The binder covers a helical surface on the N-terminal histone-binding domain of an Inhibitor of growth protein from Pancrustacea. Along these helices, charged side chains lie among alanines, leucines, a tyrosine and a methionine.

Target: MLNQAAVEALYSATYVENYLDCVENLPDDLQRHLSRMRELDVSYQAYLKELEAGQQALLGILGGSSGSNQRKRALLRKVQTMLIAAQEVGDEKLQVVQAVQDLIENKSRQLDLDYRNLASV

Starting antibody Fv: VH: EVQLVESGGDLVKPGGSLKLSCAASGFALRYFYMSWVRQTPDKRLEWVATIDKSDDDTYYPDSVKGRFTISRDNAKNTLYLQMSSLKSEDSAMYYCARADAPPFSAFAYWGQGTLVTVSA VL: DIVMTQSPSSLTVTAGEKVTMSCTSSQSEDQSDDLIDYLTWYQQKPGQPPKVLIYWDNVRASGVPDRFTGSGSGTDFTLTISSVQAEDLAVYYCQNHADNTVTFGGGTKLELK

Here is the predicted structure of the unmutated complex.
Amino acid sequence: MLNQAAVEALYSATYVENYLDCVENLPDDLQRHLSRMRELDVSYQAYLKELEAGQQALLGILGGSSGSNQRKRALLRKVQTMLIAAQEVGDEKLQVVQAVQDLIENKSRQLDLDYRNLASV
Amino acid sequence: EVQLVESGGDLVKPGGSLKLSCAASGFALRYFYMSWVRQTPDKRLEWVATIDKSDDDTYYPDSVKGRFTISRDNAKNTLYLQMSSLKSEDSAMYYCARADAPPFSAFAYWGQGTLVTVSA
Amino acid sequence: DIVMTQSPSSLTVTAGEKVTMSCTSSQSEDQSDDLIDYLTWYQQKPGQPPKVLIYWDNVRASGVPDRFTGSGSGTDFTLTISSVQAEDLAVYYCQNHADNTVTFGGGTKLELK
């Protein structure tokens, strides 16, 4: 059996090693998620720009100025397609947020477990 | 900054084959409808291919259907146009273009083009 | 398949003049249920790729001056430049979309005297 001082030293060394591992790797993992978020934002802003243009076109049609019923249906379908695409990008953005939250929570949980092991010695 | 850079244009004989590439930067190809548009020597613009953001659907005019294949590699962020059975009327400047909204609203970004010449 | 006919093929004008050019679709009102998309106008300056000016018939793209106006409906469409500037010298193309196909007009070349 290891004496109390040897057990405390072992747990302290393990905790410090895990802590250093956590903080060394976290910036790279986080940057990867943030880069993905930035790419999603580019796509999202492009869809919002086209939705704004579609809104302006819809206002023109509702003013009774132009277009057959076929063109009105084409515009509505295009706007609907863009809304669905924007929602899909929004869903991916939420998945990235969840991944970042999970990353931080998992690292925190691991450090809490190591700390509890140290304190119980 | 969005950039599209075409390459692979060359002089080829009738009946030959050629593969064009378009390197994209500043955005991920998988989120956009991507197209090839060519400009013939008489300055007419002609659409030649579109690939949707899901990779499931491709679209071509009758003039090139069966001869041209659009594809992309999302990992390399590169769009391709495989051309076969080339004819003299295929001689043009070939542009890579990105549509800002599905399914084909407008081509908001264009590359500088790559020249294809088909002659005996 | 849609044919887009632009007229005139070229225009020569004095700076500050109002310019009007047209784009006509070959599709009749008797179309099937196939969707005819809204019209897009492009500007192409020498040695450059085309640039979007107007899309969805009459919506100006970001950064496009107010002097550019798109109008029209059905098969007949018009691009108007209210007061031509030197930087407006270009070829202008219209574009339509139907049945998963894209068709360009033949272009209108704008020149200054």
């Amino acid at each position: 059996m290891l004496n109390q001082a040897a057990v405390e030293a072992l747990y302290s060394a393990t905790y410090v090693e895990n802590y250093l591992d956590c903080v060394e790797n976290l910036p790279d993992d986080l940057q990867r998620h943030l880069s993905r978020m930035r790419e999603l934002d580019v796509s999202y802003q492009a869809y919002l720009k086209e939705l704004e243009a579609g809104q302006q076109a819809l206002l023109g049609i509702l003013g009774g100025s132009s277009g057959s019923n076929q063109r009105k249906r084409a515009l509505l379908r295009k706007v609907q397609t863009m809304l669905i695409a924007a929602q899909e990008v929004g869903d991916e953005k939420l998945q990235v947020v969840q991944a970042v939250q999970d990353l931080i929570e998992n690292k925190s949980r691991q450090l809490d477990l190591d700390y509890r092991n140290l304190a119980s010695v | 900054e969005v950039q599209l850079v075409e390459s692979g244009g060359d002089l080829v004989k009738p009946g030959g084959s050629l593969k064009l590439s378009c390197a994209a930067s500043g955005f991920a190809l998988r989120y956009f409808y991507m197209s090839w548009v060519r400009q013939t020597p008489d300055k007419r613009l002609e659409w030649v291919a579109t690939i949707d953001k899901s990779d499931d659907d491709t679209y071509y005019p009758d003039s090139v259907k069966g001869r041209f294949t659009i594809s992309r590699d999302n990992a390399k962020n590169t769009l391709y146009l495989q051309m076969s059975s080339l004819k003299s009327e295929d001689s043009a400047m070939y542009y890579c273009a990105r549509a800002d909204a599905p399914p084909f609203s407008a081509f908001a970004y264009w590359g500088q083009g790559t020249l294809v010449t088909v002659s005996a | 398949d849609i044919v887009m006919t632009q007229s005139p093929s070229s225009l020569t004008v004095t700076a500050g003049e109002k310019v009007t050019m047209s784009c006509t679709s070959s599709q009749s009102e008797d179309q099937s249920d196939d969707l005819i998309d809204y019209l897009t106008w492009y500007q192409q300056k020498p040695g450059q790729p085309p640039k979007v000016l107007i899309y969805w018939d009459n919506v100006r793209a970001s950064g496009v001056p107010d002097r550019f106006t798109g109008s029209g409906s059905g098969t007949d469409f018009t691009l108007t430049i209210s007061s031509v500037q030197a930087e407006d010298l270009a070829v202008y193309y219209c574009q339509n979309h139907a049945d998963n196909t894209v068709t360009f007009g033949g272009g209108t070349k704008l020149e200054l005297k």

Numbering is sequential along each chain. Binder residues are marked heavy or light, and all others belong to the target. Structures and outcomes alike are computed predictions about the interface, untested by experiment.

## Light 32 and 35

In CDR-L1, light Ser32 makes a backbone hydrogen bond with Gln70, and light Leu35 grazes Ala74. What follows from aspartate in place of the serine and tyrosine in place of the leucine?

Prediction: The pair is computed to be neutral, so the start remains the running best. The new side chains cannot be placed reliably.

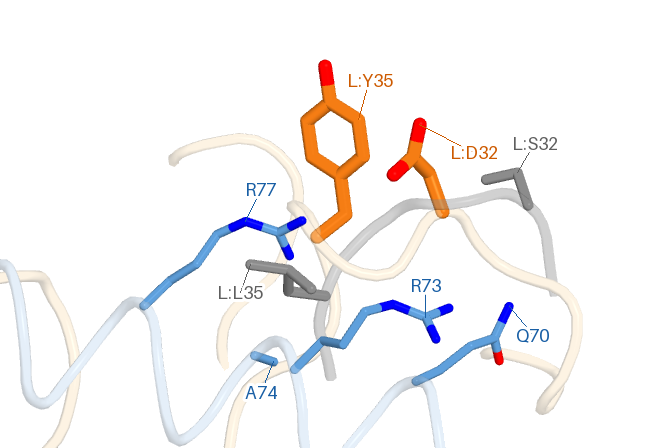
Light Ser32 and Leu35 (gray) become aspartate and tyrosine (orange) beside target Gln70 and Ala74 (blue). The close-ups each come from a single predicted structure, whose polar contacts are dashed; the text follows the consensus of the predictions, so the two can differ.

## Heavy 31 and 104

Heavy Tyr31 in CDR-H1 lies against Leu40, Ser43 and Glu92, hydrogen bonding with Glu92 and Tyr47. Heavy Phe104 in CDR-H3 brushes Lys78. What about valine in place of each?

Prediction: This variant is computed to be neutral and is set aside. Heavy Val31 holds only Ser43, and heavy Val104 has no steady partner. A new salt bridge from light Asp34 to Arg77 may offset the losses.

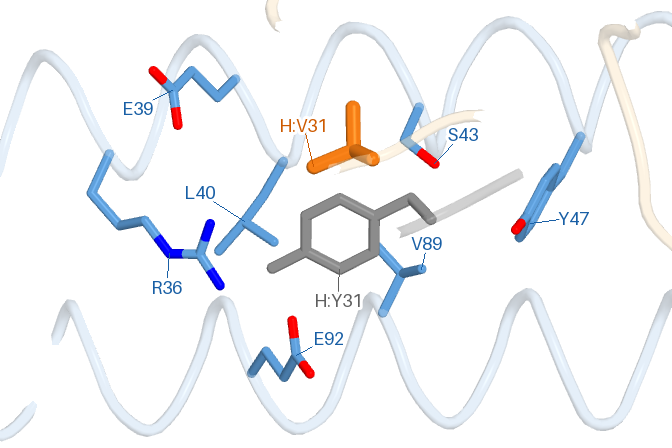
Valine in place of heavy Tyr31, with Leu40, Ser43 and Glu92.

## Heavy 100

Heavy Asp100 in CDR-H3 forms a salt bridge with Lys49 but presses against the like-charged Glu50. What does glutamine in its place do?

Prediction: The mutation is computed to be neutral and is not kept. The pose is uncertain, but losing both an attraction and a repulsion could balance out.

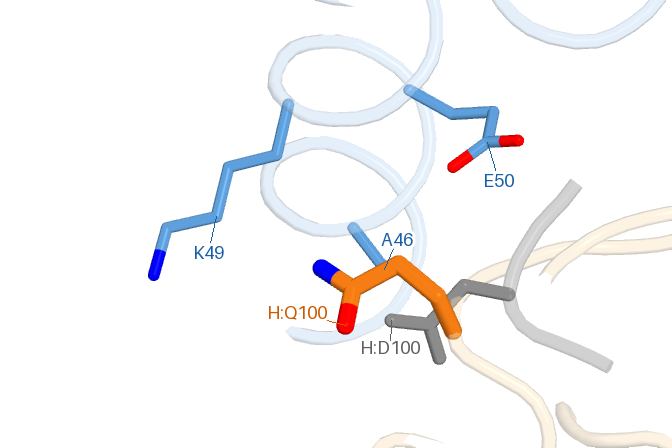
Glutamine in place of heavy Asp100, with Lys49 and Glu50.

## Light 61

Light Ala61 in CDR-L2 has no steady target contact. Does glutamate in its place matter?

Prediction: It is computed to be favorable and joins the running best. The longer, acidic side chain reaches Lys49, and that salt bridge probably explains the gain.

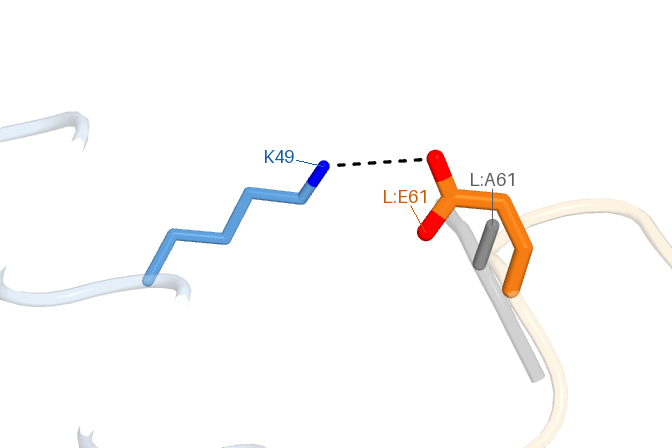
Glutamate in place of light Ala61, with Lys49.

## Light 33, 38 and 56

Light Asp33 hydrogen bonds with Gln70, and light Tyr38 currently lacks a steady partner. Light Trp56 hydrogen bonds with Glu50 and covers Ala53, Gly54, Ala57, Leu75, Lys78 and Met82. What if tyrosine, glutamine and methionine, respectively, take their places?

Prediction: Computed to be strongly unfavorable, the variant is dropped. No reliable pose emerges. Losing tryptophan's broad ring over a largely nonpolar patch is a plausible cause, though no mutation is isolated.

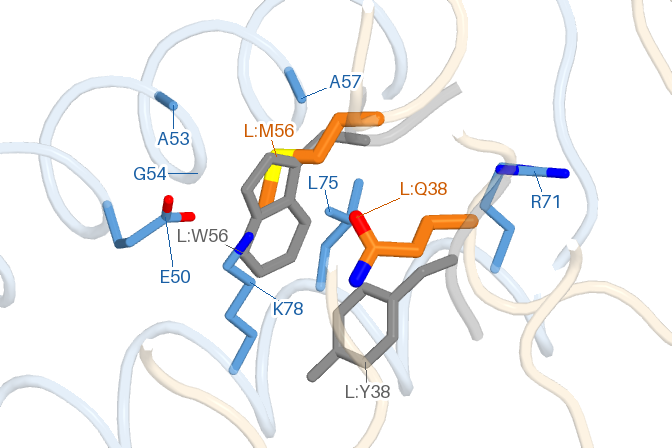
Methionine in place of light Trp56 and glutamine in place of light Tyr38, with Glu50, Ala53 and Leu75.

## Heavy 100 and light 99

Heavy Asp100 still sits near Glu50, while light Asp99 in CDR-L3 has no steady contact. How does leucine in place of the first fare, with asparagine in place of the second?

Prediction: The result is computed to be neutral, and neither stays. Leucine rests against Ala46, Tyr47 and Glu50, but heavy Pro103 leaves Thr81, perhaps an even trade.

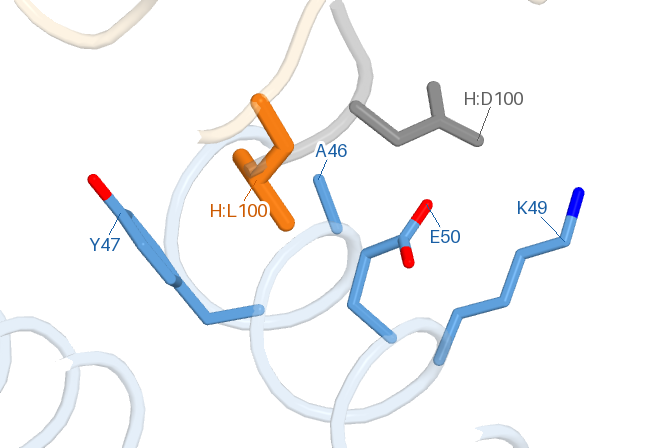
Leucine in place of heavy Asp100, with Ala46, Tyr47 and Glu50.

## Light 33, 37 and 57

Light Asp33 hydrogen bonds with Gln70. Light Asp37 pairs with Lys78 and makes a backbone hydrogen bond with Arg71, the salt-bridge partner of light Asp57. What happens with asparagine in place of light Asp33 and Asp37, and serine in place of light Asp57?

Prediction: This set is computed to be strongly unfavorable and is discarded. The pose is unresolved, but removing three negative charges likely spoils the match to this basic stretch.

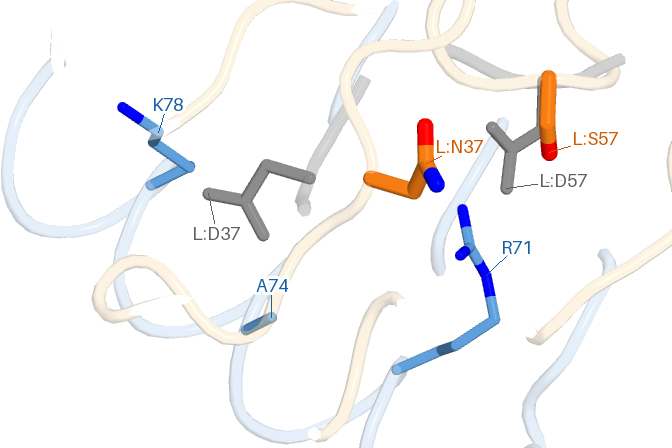
Asparagine in place of light Asp37 and serine in place of light Asp57, overlaid on the earlier pose with Arg71 and Lys78.

## Heavy 100 and 102

Heavy Asp100 neighbors Glu50, and heavy Pro102 leans on Tyr47. What comes of glutamine in place of the aspartate and glutamate in place of the proline?

Prediction: Together they are computed to be favorable, and both carry forward. Heavy Gln100 skims Glu50, heavy Glu102 meets Met82, and CDR-L1 gains contacts with Gln70, Arg71 and Arg73, though heavy Ala101 and Pro103 lose some. Glutamine alone is neutral in the starting design, which suggests that the glutamate or the combination matters.

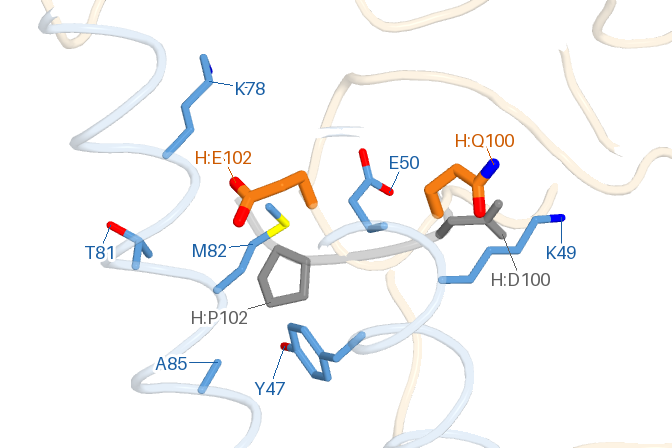
Glutamine in place of heavy Asp100 and glutamate in place of heavy Pro102, with Tyr47, Glu50 and Met82.

## Heavy 32

Heavy Phe32 in CDR-H1 sits on Val42, Ser43 and Ala46. How does tryptophan fare in its place?

Prediction: Tryptophan is computed to be unfavorable, so phenylalanine stays. The larger ring touches the same residues, and heavy Glu102 even gains a salt bridge with Lys78. The contacts do not explain the loss.

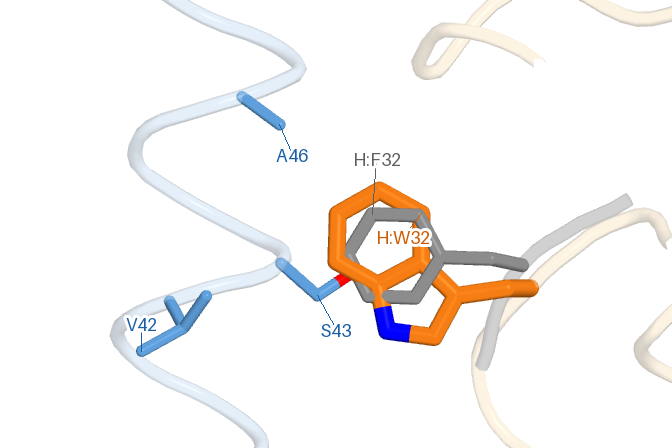
Tryptophan in place of heavy Phe32, with Val42, Ser43 and Ala46.

## Light 38 and 57

Light Tyr38 now lies along Arg71, Leu75 and Lys78 and hydrogen bonds with the backbone of Arg71, whose charge light Asp57 meets. What about serine in place of the tyrosine and glutamate in place of the aspartate?

Prediction: The pair is computed to be unfavorable and is left behind. Glutamate keeps the salt bridge and serine hydrogen bonds with Lys78. Losing the ring's packing, along with CDR-L1 contacts to Gln70 and Arg73, may be responsible.

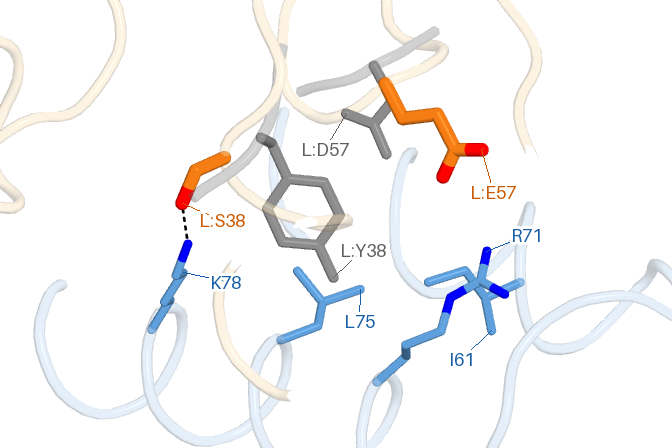
Serine in place of light Tyr38 and glutamate in place of light Asp57, with Arg71, Leu75 and Lys78.

## Light 33

Light Asp33 now touches Ala74 and forms salt bridges with Arg73 and Arg77. What does threonine in its place do?

Prediction: It is computed to be unfavorable, and aspartate remains. Threonine finds no steady partner, and a new bridge from light Glu29 to Arg71 apparently cannot repay the lost charge pairing.

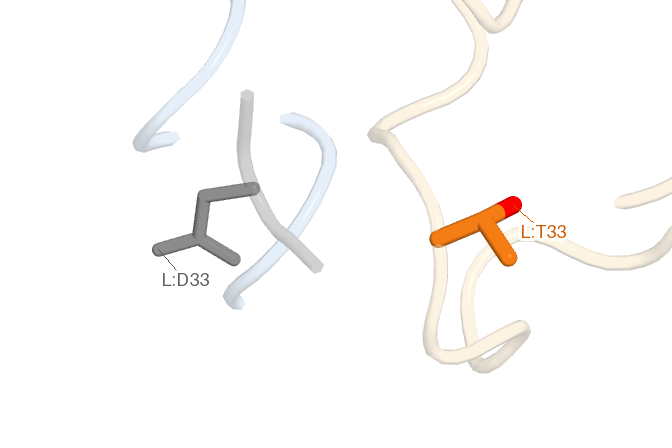
Threonine in place of light Asp33, with the old binder overlaid on the new pose.

## Light 37 and 55

Light Asp37 still holds Lys78 and Arg71, while light Tyr55 in the framework touches Ala53. What follows from threonine in place of the aspartate and tryptophan in place of the tyrosine?

Prediction: The variant is computed to be favorable and becomes the running best. Tryptophan spreads across Lys49, Glu50 and Ala53, and threonine keeps the backbone bond with Arg71. Wider packing, here and in CDR-H3, may outweigh the light chain's lost salt bridges with Lys78 and Arg73.

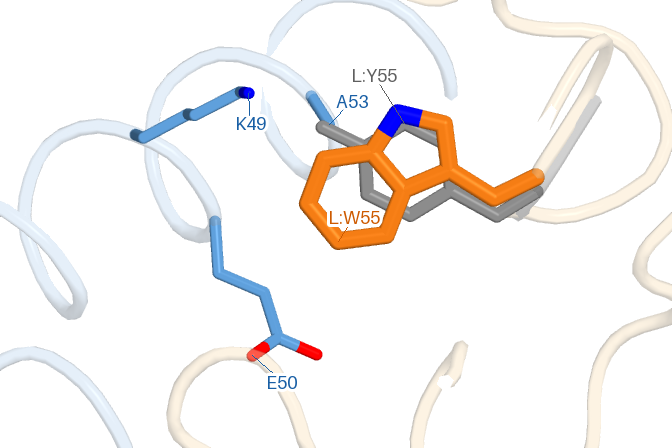
Tryptophan in place of light Tyr55, with Lys49, Glu50 and Ala53.

## Heavy 27 and 102, light 57

Heavy Phe27 grazes Val42, heavy Glu102 contacts Glu50 and Met82 while pairing with Lys78, and light Asp57 pairs with Arg71. What if leucine, aspartate and threonine, respectively, take their places?

Prediction: The combination is computed to be strongly unfavorable, so the running best stands. The binder shifts, with heavy Leu27 brushing Ser43. Heavy Asp102 retains only Lys78, and light Thr57 loses Arg71. Shorter reach and lost charge could both contribute.

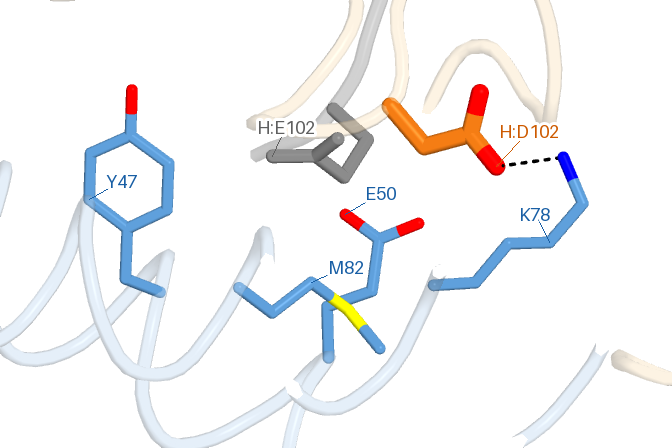
Aspartate in place of heavy Glu102, with Glu50, Lys78 and Met82.

## Heavy 101 and 103, light 37

Heavy Ala101 nestles against Ala46, Tyr47 and Glu50, heavy Pro103 has no steady contact, and light Thr37 makes a backbone bond with Arg71. What if threonine, phenylalanine and glutamine, respectively, take their places?

Prediction: The set is computed to be favorable and is kept. Heavy Thr101 hydrogen bonds with Glu50, where alanine offers a backbone bond, and heavy Glu102 moves from Glu50 to Tyr47 and Thr81. Heavy Phe103 finds no steady partner, and light Gln37 only skims Arg71 and Lys78. Rearranged CDR-H3 hydrogen bonding may help, but no single mutation can be credited.

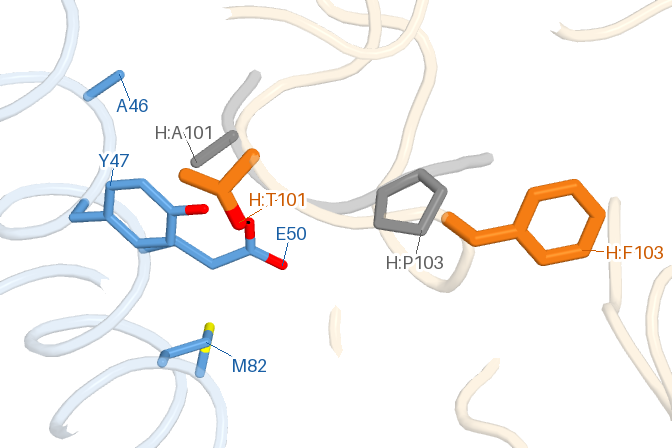
Threonine in place of heavy Ala101 and phenylalanine in place of heavy Pro103, with Ala46, Tyr47 and Glu50.

## What the target wants

This last variant is the overall best, with a confidently modelled interface predicted to be far better than the starting one. It carries heavy Gln100, Thr101, Glu102 and Phe103, and light Gln37, Trp55 and Glu61.

Final design: VH: EVQLVESGGDLVKPGGSLKLSCAASGFALRYFYMSWVRQTPDKRLEWVATIDKSDDDTYYPDSVKGRFTISRDNAKNTLYLQMSSLKSEDSAMYYCARAQTEFFSAFAYWGQGTLVTVSA VL: DIVMTQSPSSLTVTAGEKVTMSCTSSQSEDQSDDLIQYLTWYQQKPGQPPKVLIWWDNVRESGVPDRFTGSGSGTDFTLTISSVQAEDLAVYYCQNHADNTVTFGGGTKLELK

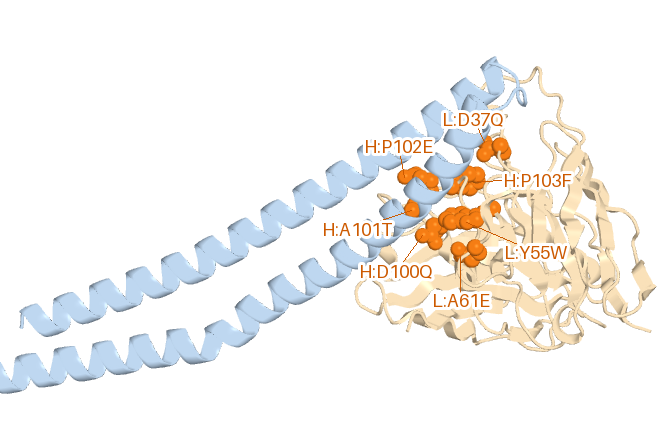
The final complex, with the target pale blue, the binder pale orange and side chains that differ from the start as orange spheres.

The predictions favor acids facing the target's basic residues: light Asp33 at Arg73 and Arg77, light Glu61 at Lys49, and light Asp57 at Arg71. Single mutations support the first two.

They also favor aromatic rings along the helices: light Trp56 over the patch around Gly54 and Leu75, light Trp55 beside it, light Tyr38 along Arg71, and heavy Phe32 on Val42 and Ala46. In CDR-H3, they favor hydrogen-bonding side chains at heavy 100 to 102, facing Ala46, Tyr47 and Glu50. The evidence for this loop and the light-chain rings comes from combined mutations.

The predictions argue against enlarging heavy Phe32 to tryptophan or removing the charge of light Asp33. Less directly, they discourage neutralizing light Asp57, shortening heavy Glu102, or giving up the rings of light Tyr38 and Trp56.